A binder for this site on the bacterial chemotaxis protein CheW had to solve a problem of mixed chemistry. The surface, built largely from strands, set leucine, isoleucine and valine side chains among arginines and glutamates. Covering nonpolar groups is generally favorable, but stripping water from nearby charges is costly unless they find partners.

The target sequence was: MPDLVRAPGTRIVRRGIERGPVREFLVFSLASELYGVELARIREILSPPPVTPVPRSPPEVVGVCSVRGLLVTVVDLRRKLRVEERPLGRRARILLALAQSGETIGLLVDEVKQVMRLGDGEIEPSANALGGDLSEHVLGIGRPQGMFLILLDLSAIVSS

The starting design, a helical minibinder of 63 residues, was: NIERKKVLLAVFANMYDAGDLNSEIGLEYFKELSEEIDEEDYEEFSEEQKEDFDELKEFFRRR

Modelled complex:
């Protein structure tokens, strides 16, 4: 491991050791805004396969797709969060997330950007800071490296 | 925790393909990931994942 004991004669440098990686977040975009979800809740990242619409499904549901023989419901996070829907580009992805029910749900996003590590002290709880619909789906706000990340509560998102 | 490693690898591969793999923090993060991936992990990767990992390691070595 890179942060532990090294062979004799090697300088040991502990980078960010005081709290270590507490929570890893997958960072993605919806329109012009950056969002994050806990990496531990994501099982896979897919380029969008063909998605079959489901009649009379909720507006946020794009449809279903098949992933290695399993049907996966695909939810458009832009519709769920009432964010602008720009035409999807080649960088669009589906995040396979584990719902509270044990079911795998696909989350359609505009672009996967990066991963970030945030300690609890770097997350501003924002239950009432954003107001409206976003506040009921938001875990908090992160500002790593001068970014502005809206951190989503996946349990709240998939439970509707 | 092989699922986490596979997801992280996918993120870095996407960043690399998009030309977005530029930050010192992201580079250091990948270096840590590459040191965590052992032979058993690598053998569980798909052929595509192995190609992605090998290409990313070469990219970072040249930096």
């Amino acid at each position: 491991m890179p942060d532990l004991v090294r062979a004799p004669g090697t300088r040991i440098v502990r980078r960010g050791i005081e709290r270590g990686p507490v929570r890893e977040f997958l960072v993605f975009s919806l329109a012009s805004e950056l969002y994050g979800v806990e990496l531990a809740r994501i099982r896979e990242i897919l380029s969008p396969p063909p998605v079959t619409p489901v009649p009379r499904s909720p507006p946020e549901v794009v449809g279903v797709c098949s992933v290695r023989g399993l049907l996966v419901t695909v939810v458009d996070l832009r519709r769920k969060l009432r964010v602008e829907e720009r035409p999807l580009g080649r960088r669009a992805r589906i995040l396979l997330a584990l719902a509270q029910s044990g079911e795998t749900i696909g989350l359609l996003v505009d672009e996967v950007k990066q991963v970030m590590r945030l300690g609890d002290g770097e997350i501003e709880p924002s239950a009432n800071a954003l107001g409206g619909d976003l506040s009921e789906h938001v875990l908090g706000i992160g500002r790593p490296q001068g970014m502005f990340l809206i951190l989503l509560d996946l349990s709240a998102i998939v439970s509707s | 925790n092989i699922e986490r490693k596979k997801v992280l690898l996918a993120v870095f591969a996407n960043m690399y393909d998009a030309g977005d793999l530029n930050s010192e923090i992201g580079l250091e993060y990948f270096k840590e990931l590459s040191e965590e991936i052992d032979e058993e992990d690598y053998e569980e990767f798909s052929e595509e994942q192995k190609e992605d990992f090998d290409e990313l390691k070469e990219f970072f070595r040249r930096r």

All structures and binding effects described here were computed, not measured.

In the starting model, Val7, Leu8 and Val11 of the binder's first helix lay over the nonpolar patch, with Tyr29 of the second helix alongside. The binder's Glu3, Arg4 and Glu32 formed salt bridges with target Arg43, Glu24 and Arg117, respectively. Each step made substitutions in the working design, the best one found up to that point.

## Step 1: Position 29

With Tyr29→Asp in place, predicted binding was weaker than for the starting design. The tyrosine had hydrogen-bonded to target Glu24 and rested against target Val115 and Arg117, whereas the variant could not be placed reliably. A short, acidic side chain presumably replaced neither the ring nor its hydroxyl. Tyr29 stayed.

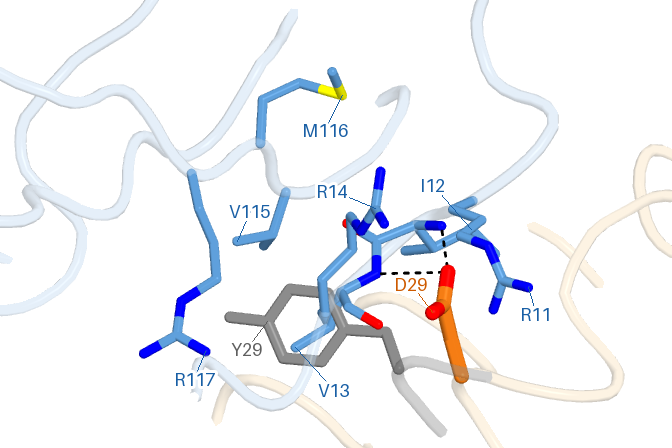
Tyr29→Asp is shown with target Arg14, Val115 and Arg117, with the old side chain gray, the new one orange and target residues blue. These views use one predicted model apiece and draw its polar contacts as dashes; the text goes by what most predictions agree on, which may be fewer bonds.

## Step 2: Positions 15 and 59

Carrying Met15→Gln and Phe59→Tyr, the binder improved in predicted binding. Gln15, in the first helix, touched target Gln114 as methionine had, while neither residue at position 59, in the fourth helix, held a steady target contact. Binder Asn14 gained a hydrogen bond to the backbone of target Val112, and binder Phe12 lost contact with target Val115. Neither substitution could be credited alone, and both entered the working design.

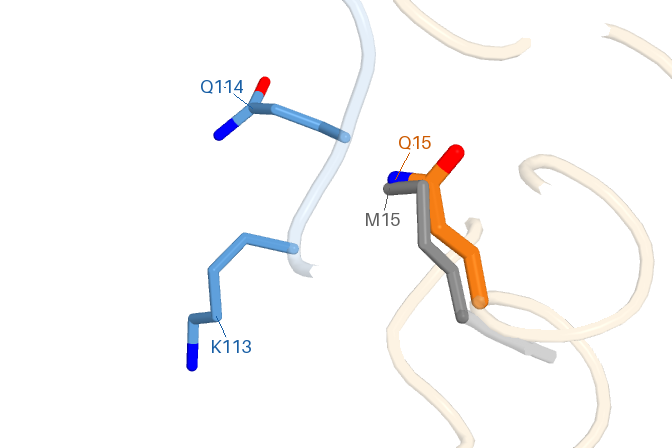
Met15→Gln is shown with target Lys113 and Gln114.

## Step 3: Position 3

Glu3→Ile was an affinity-reducing change in the modelled complex. Near the start of the first helix, isoleucine still touched target Arg43 but could not keep the salt bridge, and binder Asn14 lost its bond to the target backbone. The contacts did not establish which loss mattered. Glu3 was retained.

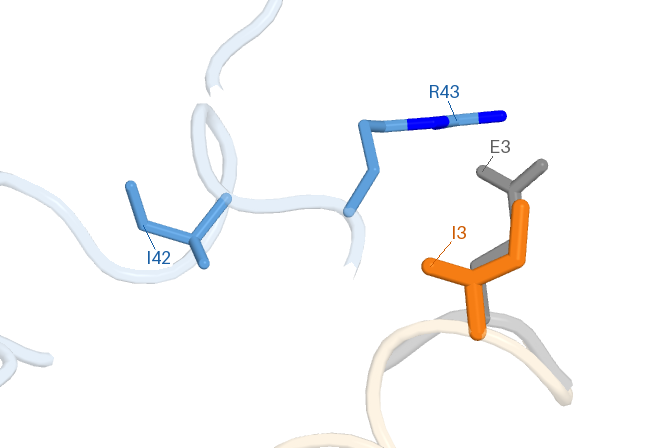
Glu3→Ile is shown with target Ile42 and Arg43.

## Step 4: Position 29

Tyr29→Met worsened computed binding and was set aside. Methionine preserved the contacts with target Val115 and Arg117 but not the hydrogen bond to target Glu24. Binder Arg4 came near the like-charged target Arg117, and binder Asn14 again lost its backbone partner. Nonpolar bulk alone seemed an incomplete replacement for tyrosine.

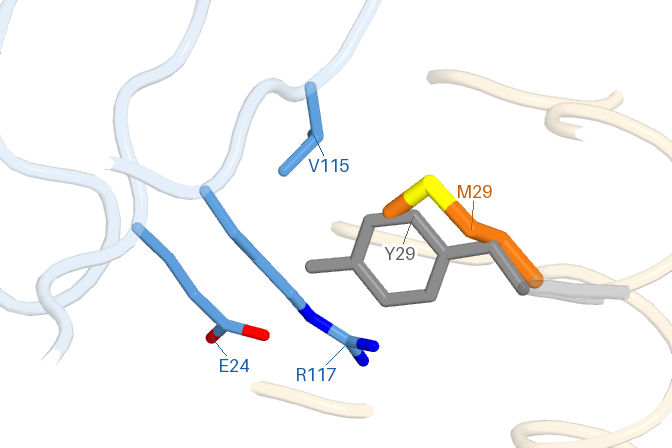
Tyr29→Met is shown with target Glu24, Val115 and Arg117.

## Step 5: Positions 11 and 32

Val11→Trp with Glu32→Tyr was predicted to impair binding severely. Val11 had nestled against target Val112, Gln114 and Val115, and Glu32, in the second helix, had paired with target Arg117. No dependable bound arrangement emerged for the variant. Crowding by tryptophan, loss of the salt bridge or both could have been responsible, and the pair was discarded.

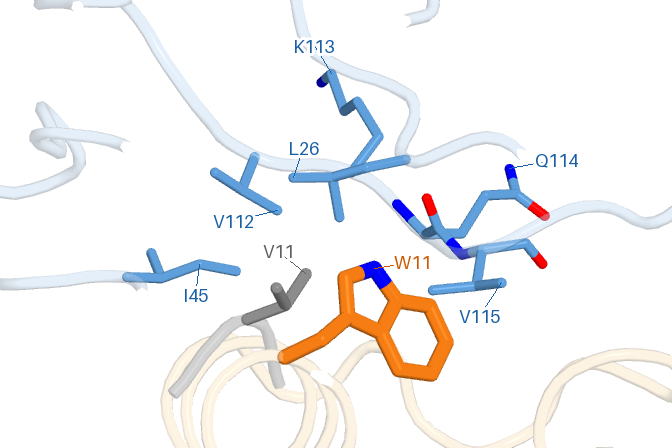
Val11→Trp is shown with target Leu26, Val112, Gln114 and Val115.

## Step 6: Position 14

Asn14→Leu, when placed in the working design, produced a large favorable shift in predicted binding. This first-helix asparagine had hydrogen-bonded to target Arg93 and the backbone of target Val112; leucine instead settled against Val112. Interfacial hydrogen bonds often do little more than repay the cost of displacing water, so a nonpolar, helix-favoring residue plausibly offered more. Leu14 was carried forward.

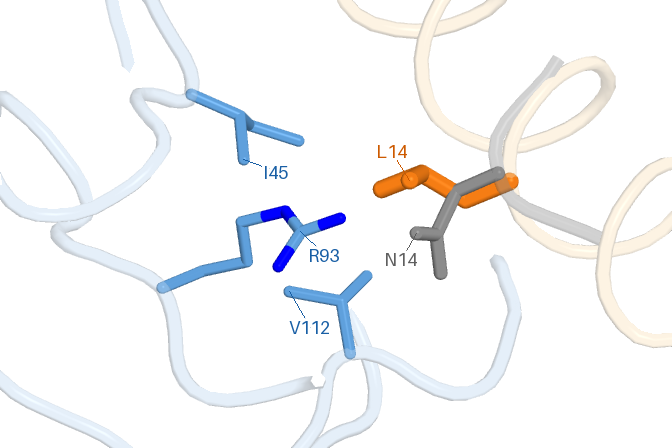
Asn14→Leu is shown with target Ile45, Arg93 and Val112.

## Step 7: Positions 29 and 38

With Tyr29→Glu and Asp38→Thr in place, modelled binding was weaker than for the working design. Glutamate kept none of tyrosine's contacts, and loop position 38 had no steady target contact before or after. Binder Gln15 gained a hydrogen bond to the backbone of target Lys113, but binder Val7 and Val11 lost some packing, and binder Arg4 approached target Arg117. Losing tyrosine was the likelier cause, though it was not isolated. Neither substitution was kept.

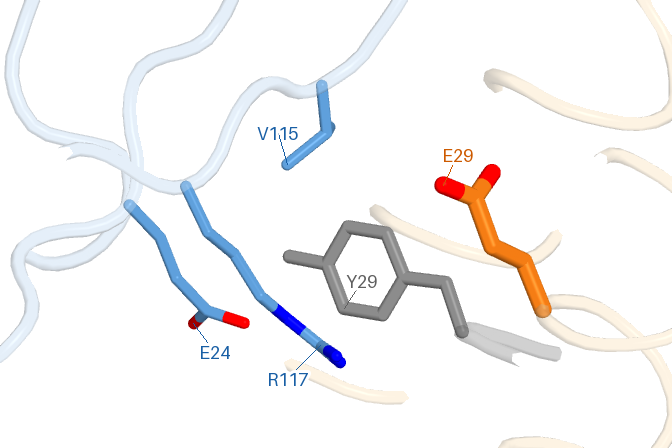
Tyr29→Glu is shown with target Glu24, Val115 and Arg117.

## Step 8: Positions 11 and 14

Carrying Val11→Met and Leu14→Pro, the binder was greatly impaired in predicted binding. Both original residues had touched target Val112, and the variant yielded no trustworthy complex. Proline may have disrupted the first helix, or methionine may have fitted poorly in valine's place. Both were dropped.

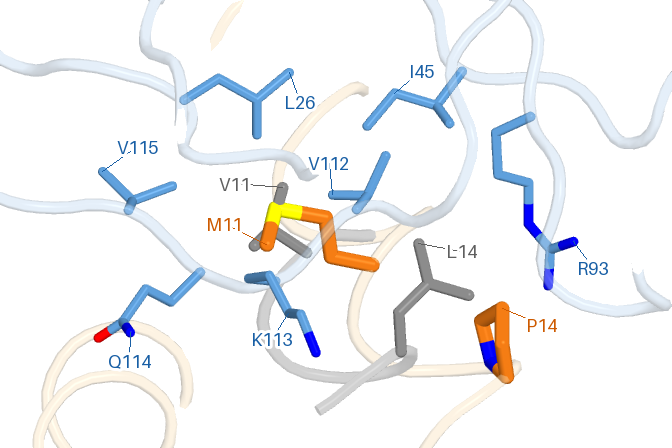
Val11→Met and Leu14→Pro are shown with target Leu26, Arg93, Val112 and Val115.

## Step 9: Positions 8 and 32

Leu8→Arg with Glu32→Tyr sharply reduced computed affinity and was rejected. Leu8 had covered target Leu39 and Val115, and Glu32 had bridged to target Arg117, but the variant's placement was uncertain. A charge on the nonpolar patch was a plausible liability. However, Glu32→Tyr also appeared in step 5 and could have contributed to both results.

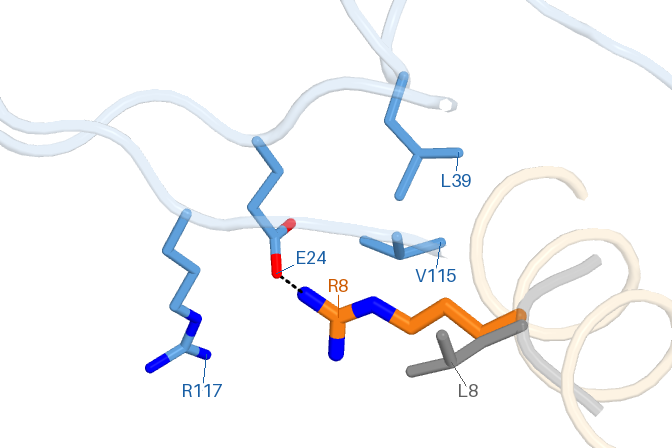
Leu8→Arg is shown with target Glu24, Leu39, Val115 and Arg117.

## Step 10: Position 25

Ile25→Glu improved predicted binding and joined the working design. This second-helix isoleucine had leaned on Gln145 in a target loop, which glutamate only grazed. A polar side chain may have suited the edge of the interface, but the contacts did not explain the gain.

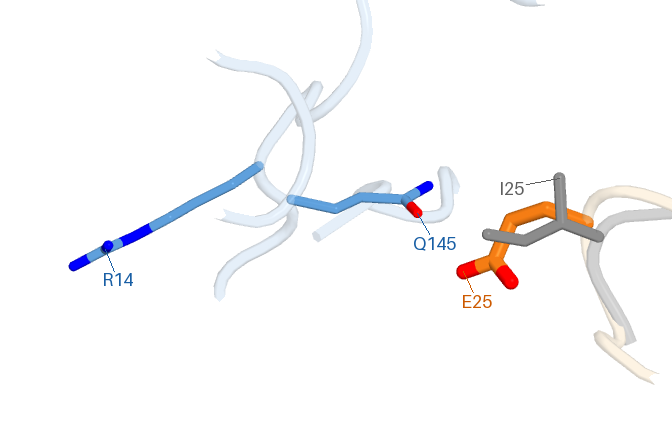
Ile25→Glu is shown with target Arg14 and Gln145.

## Step 11: Position 29

Tyr29→Arg was predicted to impair binding and was not adopted. Tyrosine's hydrogen bond and packing disappeared, and both the new arginine and binder Arg4 lay near target Arg117. Binder Val11 also parted from target Leu26. Charge repulsion probably compounded the loss of the ring.

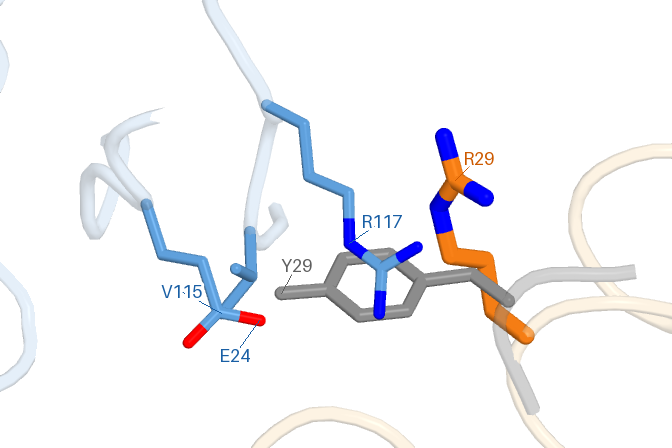
Tyr29→Arg is shown with target Glu24, Val115 and Arg117.

## Step 12: Position 20

Asp20→Glu, when placed in the working design, left computed binding about where it was. The loop aspartate had no lasting target contact. The longer glutamate formed a salt bridge with target Lys113 but also approached target Glu111, so attraction and repulsion may have cancelled. Asp20 remained.

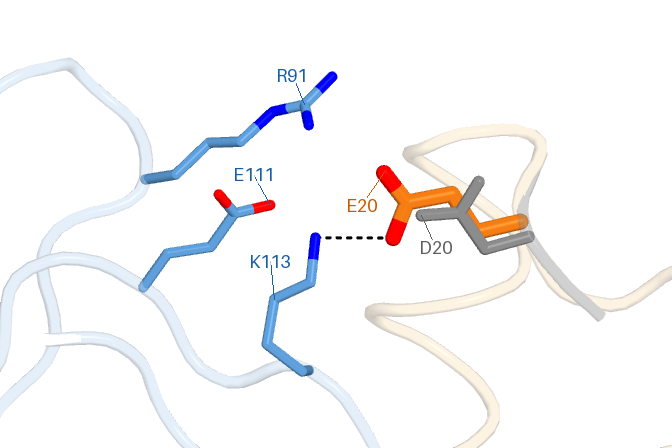
Asp20→Glu is shown with target Arg91, Glu111 and Lys113.

## Step 13: Positions 3 and 4

With Glu3→Arg and Arg4→Glu in place, predicted binding was far weaker. Both first-helix salt bridges vanished: Arg3 merely lay against target Arg43, while Glu4 touched target Ala40 and faced the like charge of target Glu24. The reversed charges apparently mismatched the site, although this step could not apportion the damage. Neither was retained.

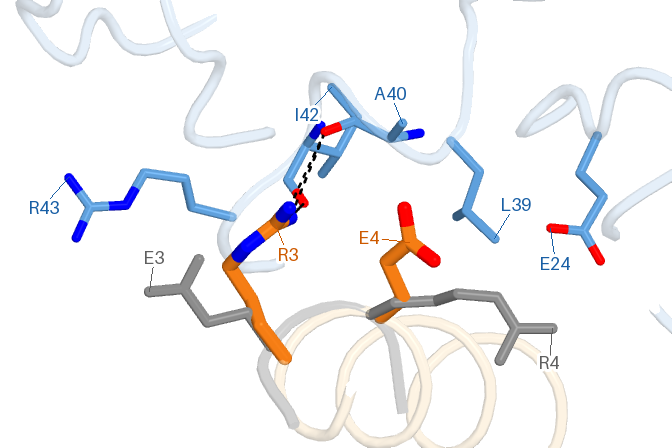
Glu3→Arg and Arg4→Glu are shown with target Glu24, Ala40 and Arg43.

## Step 14: Position 7

Carrying Val7→Leu, the binder was essentially unchanged in modelled binding. Leucine kept the contacts with target Leu39, Ile42 and Ile45 and exchanged target Arg43 for Glu44, while binder Asp20 gained a salt bridge to target Lys113. The patch seemed to accept a slightly larger aliphatic group without rewarding it, and Val7 stayed.

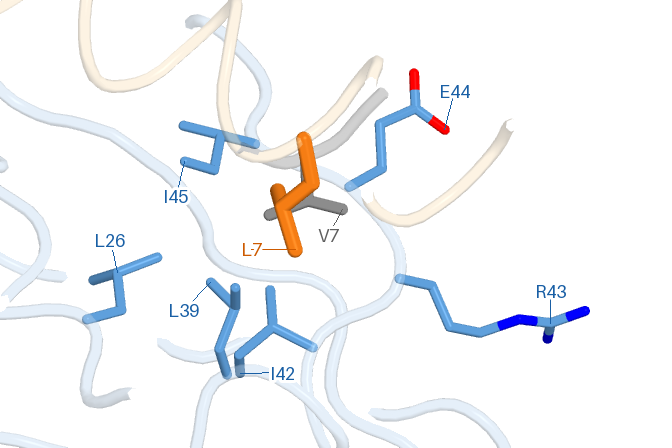
Val7→Leu is shown with target Leu39, Ile42, Arg43, Glu44 and Ile45.

## Step 15: Positions 3 and 62

Glu3→Arg with Arg62→Ser was roughly affinity-neutral in the prediction and was not carried forward. Position 3 traded its salt bridge for a like-charge contact with target Arg43, and position 62, in the fourth helix, engaged the target steadily in neither form. This pointed to Arg4→Glu as the likelier liability in step 13. It also suggested that the lost salt bridge alone did not explain step 3.

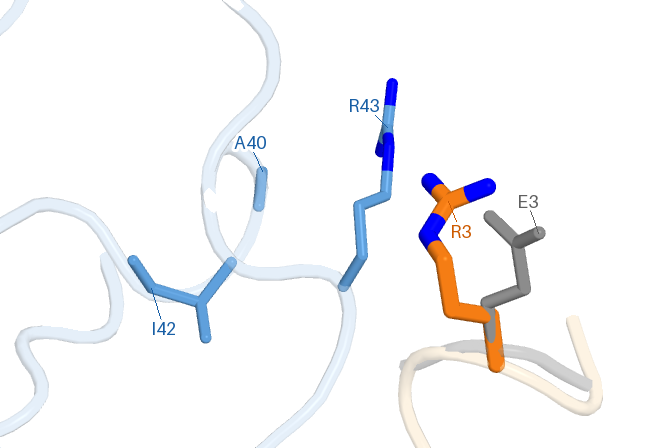
Glu3→Arg is shown with target Ala40, Ile42 and Arg43.

## Step 16: Position 10

Ala10→Thr left predicted binding much the same. The first-helix alanine had only brushed target Ile45, and threonine made fuller contact. Its lower helix propensity may have offset that benefit. Ala10 was kept.

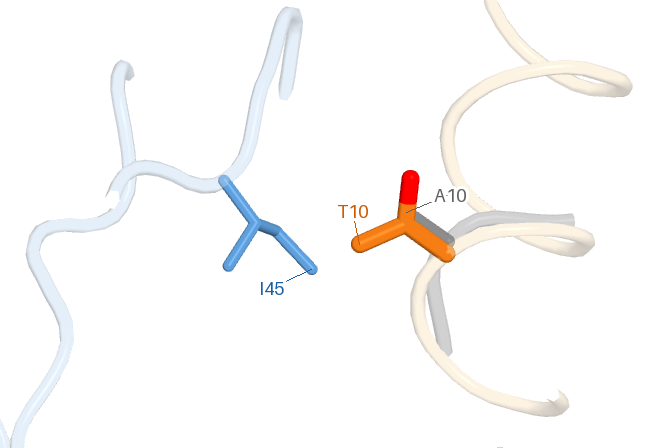
Ala10→Thr is shown with target Ile45.

## Step 17: Position 8

Leu8→Trp was computed to impair binding and was discarded. Tryptophan retained leucine's contacts with target Leu39 and Val115 and added packing and a hydrogen bond to target Glu24. However, binder Tyr29 lost its own bond to that glutamate and its contact with target Val115, binder Val11 left target Leu26, and binder Arg4 neared target Arg117. The large ring apparently gained contacts at its neighbors' expense.

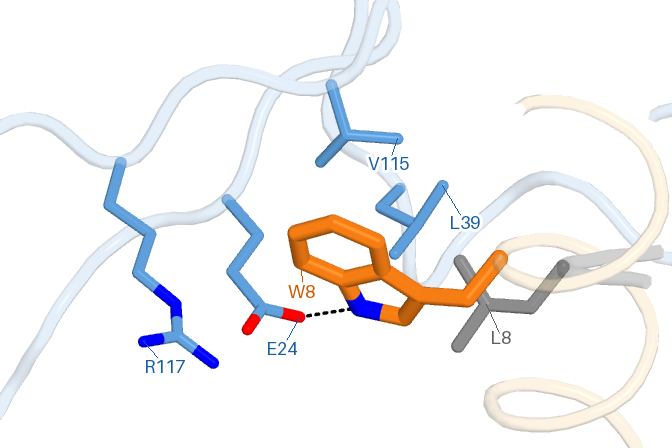
Leu8→Trp is shown with target Glu24, Leu39, Val115 and Arg117.

## The resulting design

The best design combined Asn14→Leu, Met15→Gln, Ile25→Glu and Phe59→Tyr. Its predicted binding was far better than that of the starting design, and its interface was modelled with confidence.

Its sequence was: NIERKKVLLAVFALQYDAGDLNSEEGLEYFKELSEEIDEEDYEEFSEEQKEDFDELKEYFRRR

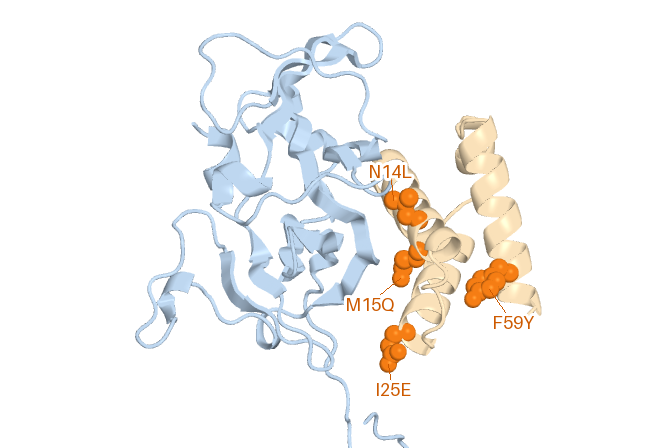
The final complex is shown with the target pale blue, the binder pale orange and the side chains that differ from the start as orange spheres.

## What the site favored

The predictions favored an aliphatic face on the binder's first helix, at positions 7, 8, 11 and 14, over target Leu26, Leu39, Ile42, Ile45, Val112 and Val115. Leucine at 14 gave the clearest gain, position 7 accepted valine or leucine, and position 8 preferred leucine to tryptophan. At binder position 29, tyrosine surpassed every replacement tried, probably because it both covered target Val115 and hydrogen-bonded to target Glu24.

Around this core, the favored design paired binder Arg4 with target Glu24 and binder Glu32 with target Arg117, although neither pairing was tested alone. Glutamate was preferred to isoleucine at binder positions 3 and 25, but a negative charge at 3 did not appear essential.

The predictions argued against replacing the binder's Tyr29 or crowding it with a neighboring ring. Less directly, through paired substitutions, they also disfavored larger side chains at binder position 11, arginine at 8, proline at 14 and an acidic residue at 4.